A site that mixes hydrocarbon, charge and exposed backbone asks a binder to bury the first while satisfying the other two. Such a site, spread over helices and loops, was presented by a bacterial HTH cro/C1-type domain-containing protein, and the binder was a nanobody. All structures and binding effects described here were computed, and none was measured.

Target sequence: MNDEVLENTMKMNRARLRLTQEQLAQQVGVTRKTINTIENRRFIPSTILAIKLAKVFGITVEELFILRDD

Starting nanobody: QVQLQESGGGLVQPGGSLRLSCSASGSISRFNVLGWYRQALGKQRELVANINYDGFTTYIDSVKGRFTISRDNAKNMVYLQMNSLKPEDTAVYFCNAAKVFFRRGPSYDDYWGQGTQVTVSS

Here is the predicted structure of the unmutated complex.
């Protein structure tokens, strides 16, 4: 395995807060599709968006997005 | 381990105000997020407002501008100031505290109060 993988805790944290993807998107100023593609590892958010998401979840950016070498 | 107890619910007319309080049996400063949720009859429990450890707040759109969450770490209290109340706000309101863990993969513990009834009717 030579490629980096960006994993995330988005689904768990969103479910913990009982937010829909649409509600989370509204909180951080993006579309529901953007939230969905981040959760499914098809889109890597900007630094600003990552920070906004982490604040909503009450965790650090590194607790939200985990870089793995697999 | 923490126990949470809500108070301040009651019957109020539309346009009125209530202040909900949540007393914790231990330190609330250790939790990632503290929050208020509500459950109307026949519906699922939904987020109303959260406050994170840095004081950052989140509100669902239907309460934004009318409700204010706050916390007092020294007194181990969480508050929800509810203004301009509408019949749609009628529900049992629950206090929640959550701690997030990452060591063995992401997981969380959460703690819930027993709930306090808020009824908005003329």
């Amino acid at each position: 395995m030579n490629d980096e993988v960006l994993e995330n805790t988005m689904k768990m944290n969103r479910a913990r807060l009982r937010l829909t993807q649409e509600q989370l998107a509204q909180q951080v100023g993006v579309t529901r599709k953007t939230i969905n593609t981040i959760e499914n590892r098809r889109f890597i958010p900007s630094t600003i968006l990552a920070i906004k998401l982490a604040k909503v979840f009450g965790i650090t950016v590194e607790e939200l997005f985990i870089l793995r070498d697999d | 381990q923490v126990q949470l107890q809500e108070s301040g619910g009651g019957l109020v007319q539309p346009g009125g105000s209530l202040r909900l309080s949540c007393s914790a049996s231990g330190s609330i400063s250790r939790f990632n997020v503290l929050g208020w949720y509500r459950q109307a009859l026949g519906k699922q429990r939904e987020l109303v407002a959260n406050i994170n450890y840095d004081g950052f707040t989140t509100y669902i759109d239907s309460v934004k501008g009318r409700f204010t969450i706050s916390r007092d770490n020294a007194k181990n209290m969480v508050y929800l100031q509810m203004n301009s109340l509408k019949p749609e706000d009628t529900a049992v309101y629950f206090c929640n505290a959550a701690k997030v863990f990452f060591r063995r993969g992401p997981s969380y513990d959460d703690y819930w109060g027993q709930g306090t009834q808020v009824t908005v009717s003329s």

Residues are numbered sequentially along each chain, not by an antibody scheme. In the starting design, which served as the first lead, the nanobody's framework met the target's Leu17, Arg18 and Leu19. CDR1 reached Gly58, CDR2 lay against Gln27, Lys55, Val56 and Gly58, and CDR3 covered Thr9, Met12, Arg16, Ile59 and Glu63.

## Variant 1: N32T, V33M and D54E

The predicted consequence of N32T, V33M and D54E was greatly weakened binding. In CDR1, Asn32 had hydrogen-bonded to the backbone of the target's Gly58, while Val33 grazed the surface around Leu17. Asp54 of CDR2 had only brushed the target's Lys55. The variant could not be placed reliably, and no single substitution could be blamed.

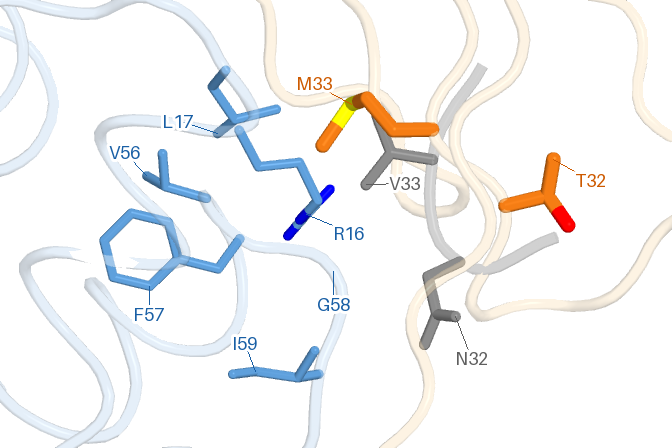
V33M and N32T near the target's Leu17 and Gly58, with old side chains gray, new ones orange and target residues blue. Each close-up shows one of several predicted models, with close polar atoms joined by dashes; the text goes by what most predictions agree on, which may be fewer bonds.

## Variant 2: P106M

P106M was expected to strengthen the complex. Pro106 of CDR3 had rested on the target's Thr9, and methionine extended that contact to the helical residues Met12 and Asn13. Its long, flexible side chain probably covered surface that the compact ring could not reach. This variant became the current lead.

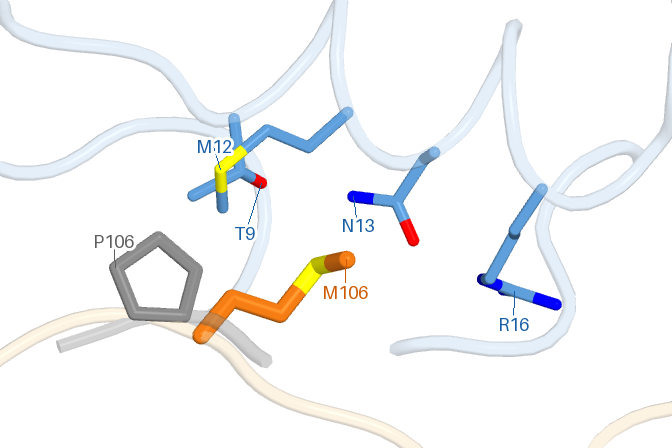
P106M beside the target's Thr9, Met12 and Asn13.

## Variant 3: V33A

With V33A, the target was predicted to find the nanobody a far looser partner. In the current lead, Val33 lay against the target's Leu17, but with alanine no dependable pose emerged. Removing the methyl branches may have cost a hydrophobic contact or support for CDR1 itself.

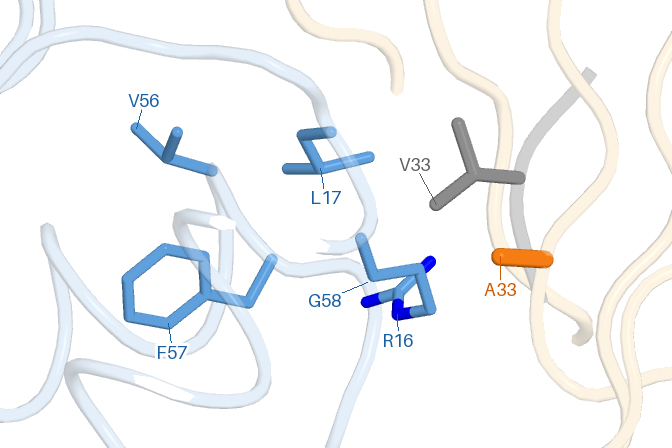
V33A near the target's Leu17 and Phe57.

## Variant 4: N32T

Where N32T was made alone, predicted affinity fell steeply. The binding pose became uncertain, leaving no identifiable replacement for the hydrogen bond from Asn32 to the backbone of the target's Gly58. Threonine is polar too, but its hydroxyl sits closer to the main chain and may not reproduce the amide's geometry.

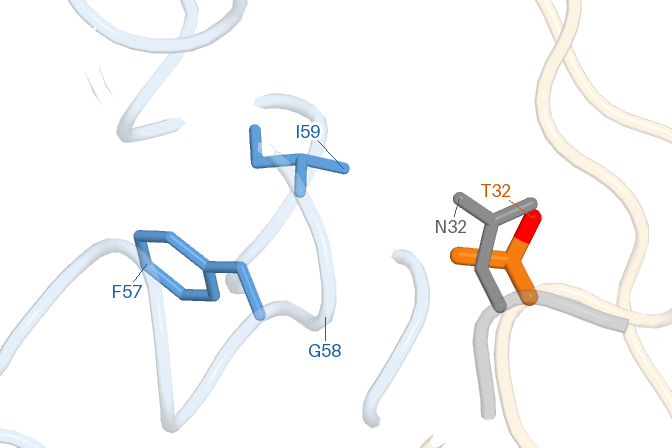
N32T next to the target's Phe57, Gly58 and Ile59.

## Variant 5: D54Y

D54Y had the computed effect of weakening binding severely. The variant lacked a credible pose, although Asp54 had only skimmed the target's Lys55. So light a contact did not explain the loss, but the small aspartate may have helped shape the CDR2 turn.

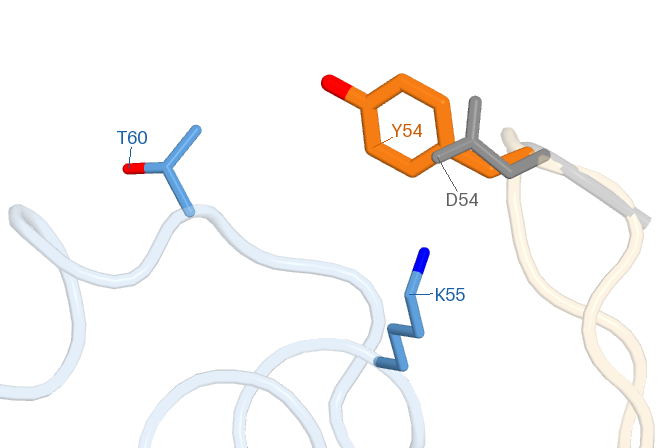
D54Y, laid onto the earlier design's pose, near the target's Lys55 and Thr60.

## Variant 6: K99G

K99G was expected to leave the complex much weaker. Lys99 of CDR3 had no persistent contact with the target, yet the variant's placement became unreliable. The contacts offered no explanation, although glycine could have made the loop too flexible.

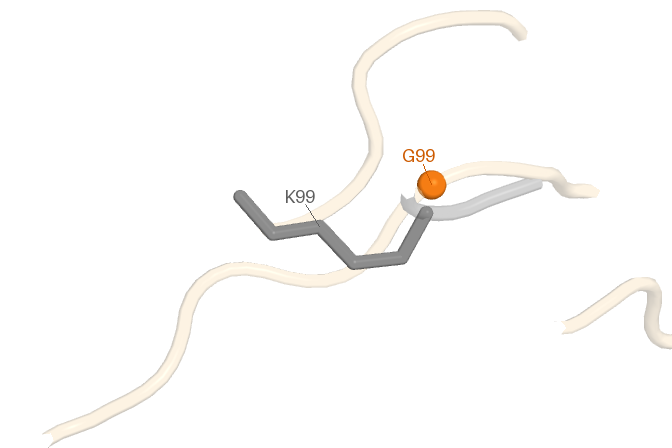
K99G, laid onto the earlier design's pose, with no target residue close enough to be drawn.

## Variant 7: N32I, N52R and F56N

Engineering in N32I, N52R and F56N made the nanobody a far looser partner in the model. Asn32 and Asn52 had hydrogen-bonded to the target's backbone at Gly58 and Lys55, respectively, and Phe56 had leaned on its Lys55 and Val56. No trustworthy pose remained. Losing either amide or the aromatic ring could have contributed.

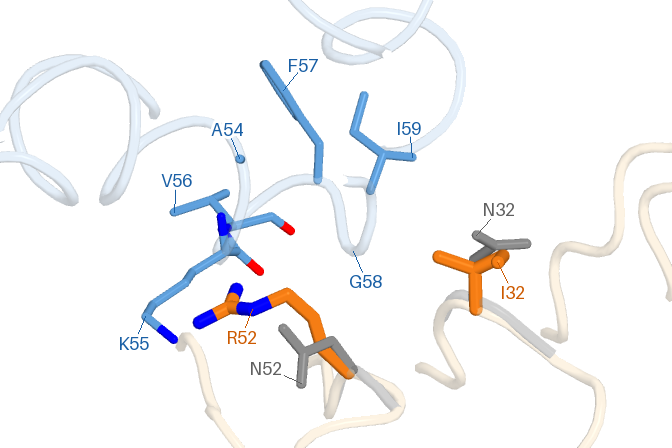
N32I and N52R, laid onto the earlier design's pose, near the target's Lys55 and Gly58.

## Variant 8: T58I

With T58I, predicted affinity climbed. Thr58 of CDR2 had touched the target's Gln27, and isoleucine added Val56, although the nanobody's Asn52 lost contact with the target's Gly58. Isoleucine keeps threonine's branching but is larger and wholly nonpolar, which plausibly suited the neighboring valine. This variant became the current lead.

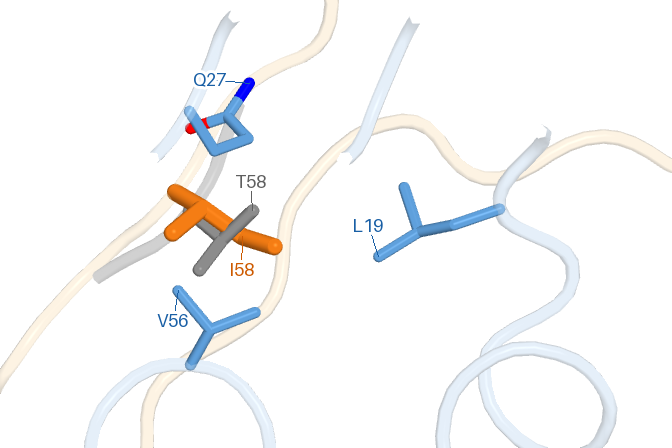
T58I among the target's Leu19, Gln27 and Val56.

## Variant 9: N32T

The predicted consequence of N32T in the new lead was greatly weakened binding. Asn32 had still been bonded to the backbone of the target's Gly58, and threonine again left the pose unresolved. The improvement in CDR2 evidently did not make this asparagine dispensable.

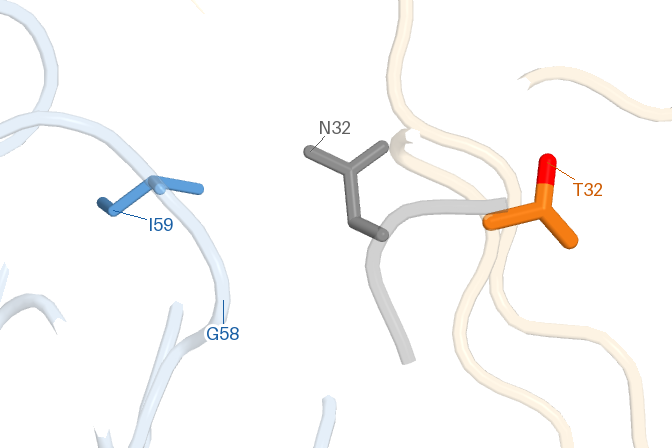
N32T beside the target's Gly58 and Ile59.

## Variant 10: V33F, F56Y and Y59H

V33F, F56Y and Y59H together were expected to weaken the complex sharply. The nanobody's Val33 had met Leu17, its Phe56 had covered Lys55 and Val56, and its Tyr59 backbone had hydrogen-bonded to Gln27. No convincing pose was found. Crowding at position 33 was one possible cause, but the substitutions could not be separated.

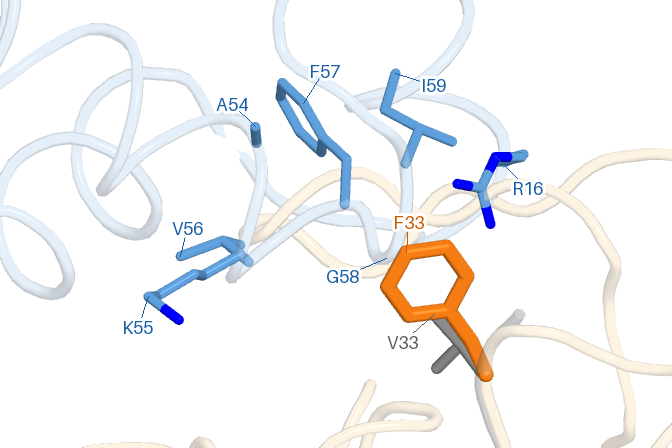
V33F, laid onto the earlier design's pose, near the target's Arg16, Val56 and Phe57.

## Variant 11: A98N, K99R and F101H

Given A98N, K99R and F101H in CDR3, the nanobody was predicted to be a tighter partner. Ala98 had scarcely reached the target's Arg16, whereas asparagine lay against it and formed a hydrogen bond, as suits an amide facing a guanidinium donor. Positions 99 and 101 had no lasting target contact before or after. Elsewhere, the nanobody's Asn52 regained Gly58 and its framework Trp112 met Arg18. The gain belonged to the substitutions as a set, and all were carried into the current lead.

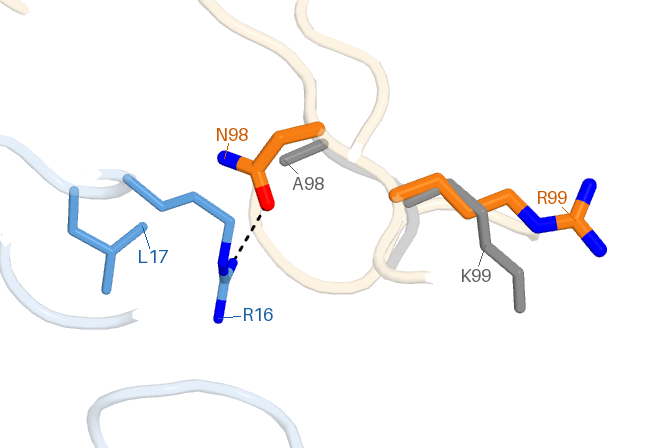
A98N and K99R near the target's Arg16 and Leu17.

## Variant 12: N98L

Where N98L was made, computed affinity dropped sharply. Leucine could not keep the hydrogen bond to the target's Arg16 and only grazed Arg16 and Leu17. The nanobody also lost the contacts of Val100 with Arg16, Asn52 with Gly58 and Trp112 with Arg18. Since leucine is similar in size to asparagine, the polar amide appeared to be what mattered.

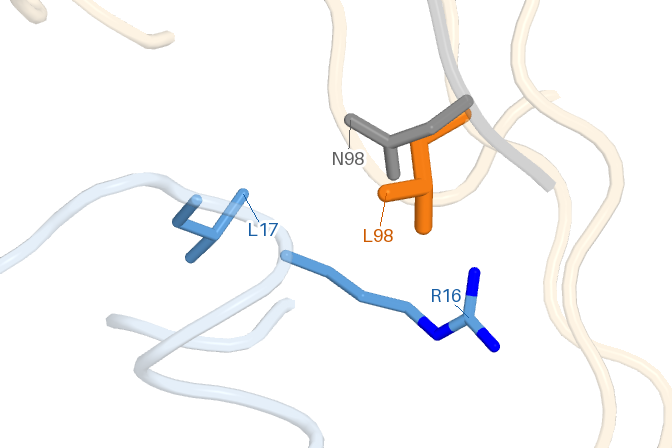
N98L facing the target's Arg16 and Leu17.

## Variant 13: V33Y, F102K and M106V

The modelled consequence of V33Y, F102K and M106V was much weaker binding. Tyr33 kept the target's Leu17, added Val56 and Phe57, and hydrogen-bonded to the Val56 backbone. Lys102 traded phenylalanine's packing against Ile59 and Glu63 for a salt bridge to Glu63. Val106 held Thr9 and Met12 but not Asn13, while the nanobody's Asn52 lost both its Lys55 backbone bond and its Gly58 contact. The new polar interactions apparently did not repay the combined losses.

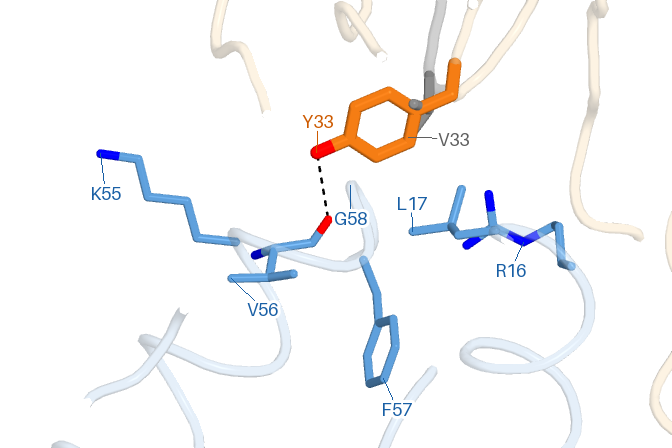
V33Y among the target's Leu17, Val56 and Phe57.

## Variant 14: V33L, N50M and F56D

V33L, N50M and F56D were expected to weaken the complex greatly. Val33 had rested on the target's Leu17, Asn50 of CDR2 had brushed the same residue, and Phe56 had covered Lys55 and Val56. The variant had no well-defined pose. A carboxylate beside the target's valine seemed a poor substitute for a ring, but its effect was not isolated.

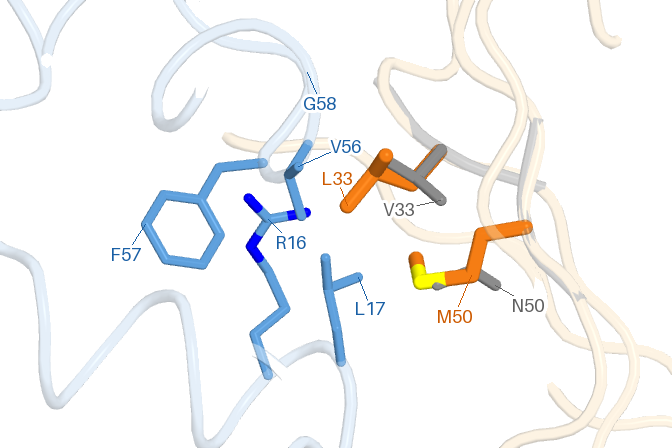
V33L and N50M, laid onto the earlier design's pose, near the target's Leu17 and Val56.

## Variant 15: V100Q

With V100Q, the target was predicted to find a far looser partner. Glutamine retained this CDR3 position's contacts with the target's Arg16 and Ile59 and even hydrogen-bonded to Arg16, while the nanobody's Met106 lost Asn13. These changes hardly explained so large a loss. Burying an amide beside Ile59 may have cost more than the bond returned.

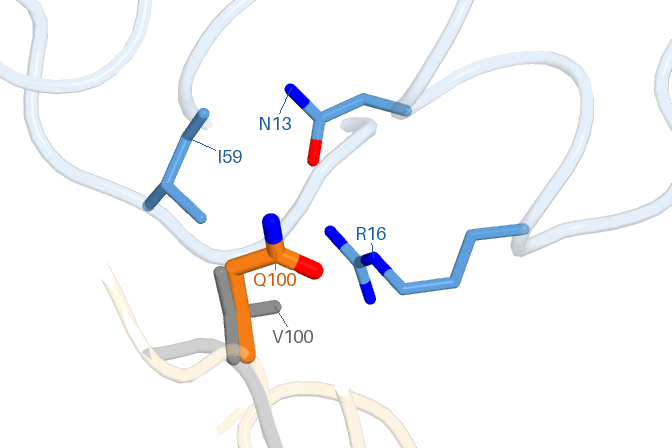
V100Q near the target's Asn13, Arg16 and Ile59.

## Variant 16: I58D

Where I58D was made, predicted affinity plunged. In the current lead, Ile58 nestled against the target's Leu19, Gln27 and Val56, but aspartate gave no reliable pose. A charge was probably costly to bury on this largely nonpolar patch, consistent with isoleucine's advantage over threonine.

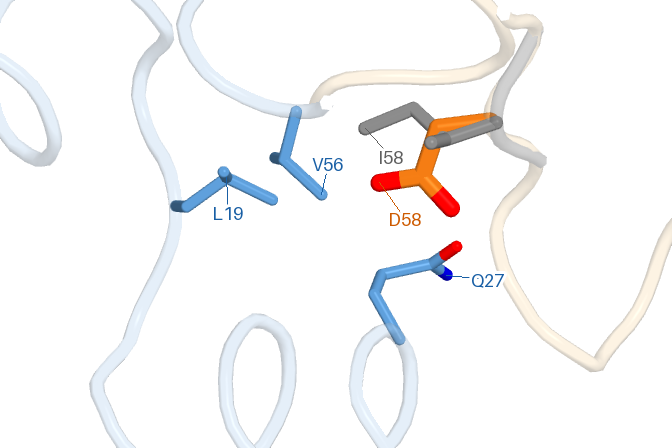
I58D, laid onto the earlier design's pose, near the target's Leu19, Gln27 and Val56.

## Variant 17: N32H

The predicted consequence of N32H was weakened binding, though less severely than with threonine. Histidine lost the hydrogen bond to the backbone of the target's Gly58 and only skimmed Arg16, Gly58 and Ile59. As with threonine, polarity without asparagine's geometry seemed insufficient.

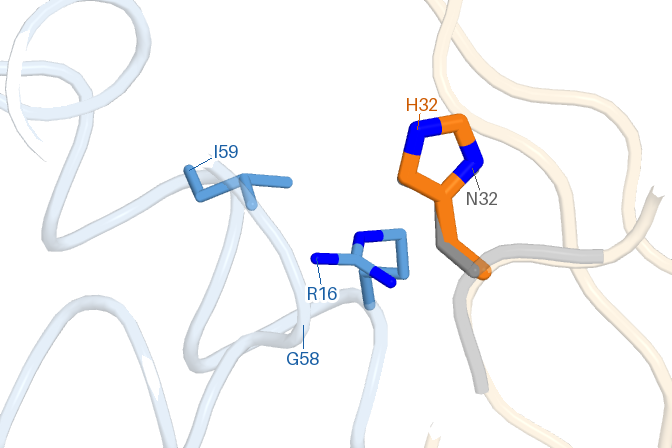
N32H near the target's Arg16, Gly58 and Ile59.

## What the target asked of a binder

The best design was variant 11, carrying T58I, A98N, K99R, F101H and P106M. It was predicted to bind far better than the starting nanobody, and its interface was modelled with confidence.

Final nanobody: QVQLQESGGGLVQPGGSLRLSCSASGSISRFNVLGWYRQALGKQRELVANINYDGFTIYIDSVKGRFTISRDNAKNMVYLQMNSLKPEDTAVYFCNANRVHFRRGMSYDDYWGQGTQVTVSS

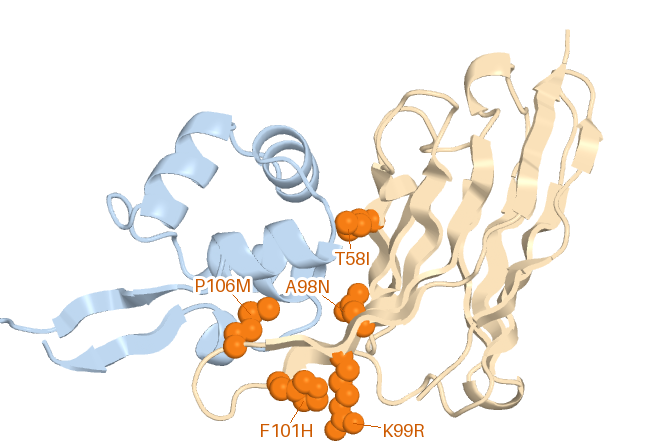
The whole final complex, with the target pale blue, the nanobody pale orange and side chains that differ from the start as orange spheres.

The predictions favored precisely placed amides on the binder: Asn32 for the Gly58 backbone, Asn98 for Arg16 and, on less direct evidence, Asn52 for the Lys55 backbone. Around them they favored nonpolar side chains, with Val33 against Leu17, Ile58 against Leu19 and Val56, Val100 against Arg16 and Ile59, and a long Met106 across Thr9, Met12 and Asn13. The binder's Phe56 and Phe102 supplied aromatic cover but were changed only in combinations. Its Tyr37, Leu47, Tyr53, Tyr108 and Trp112, never varied, completed the interface along with the Tyr59 backbone.

The predictions disfavored replacing Asn32, shrinking Val33, or putting a charge at binder position 58, leucine at 98 or glutamine at 100. Larger residues at 33 appeared only in combinations, all of which fared badly. Tyrosine at 54 and glycine at 99 were also costly despite little or no target contact at those positions, and a new hydrogen bond or salt bridge was no guarantee of tighter predicted binding.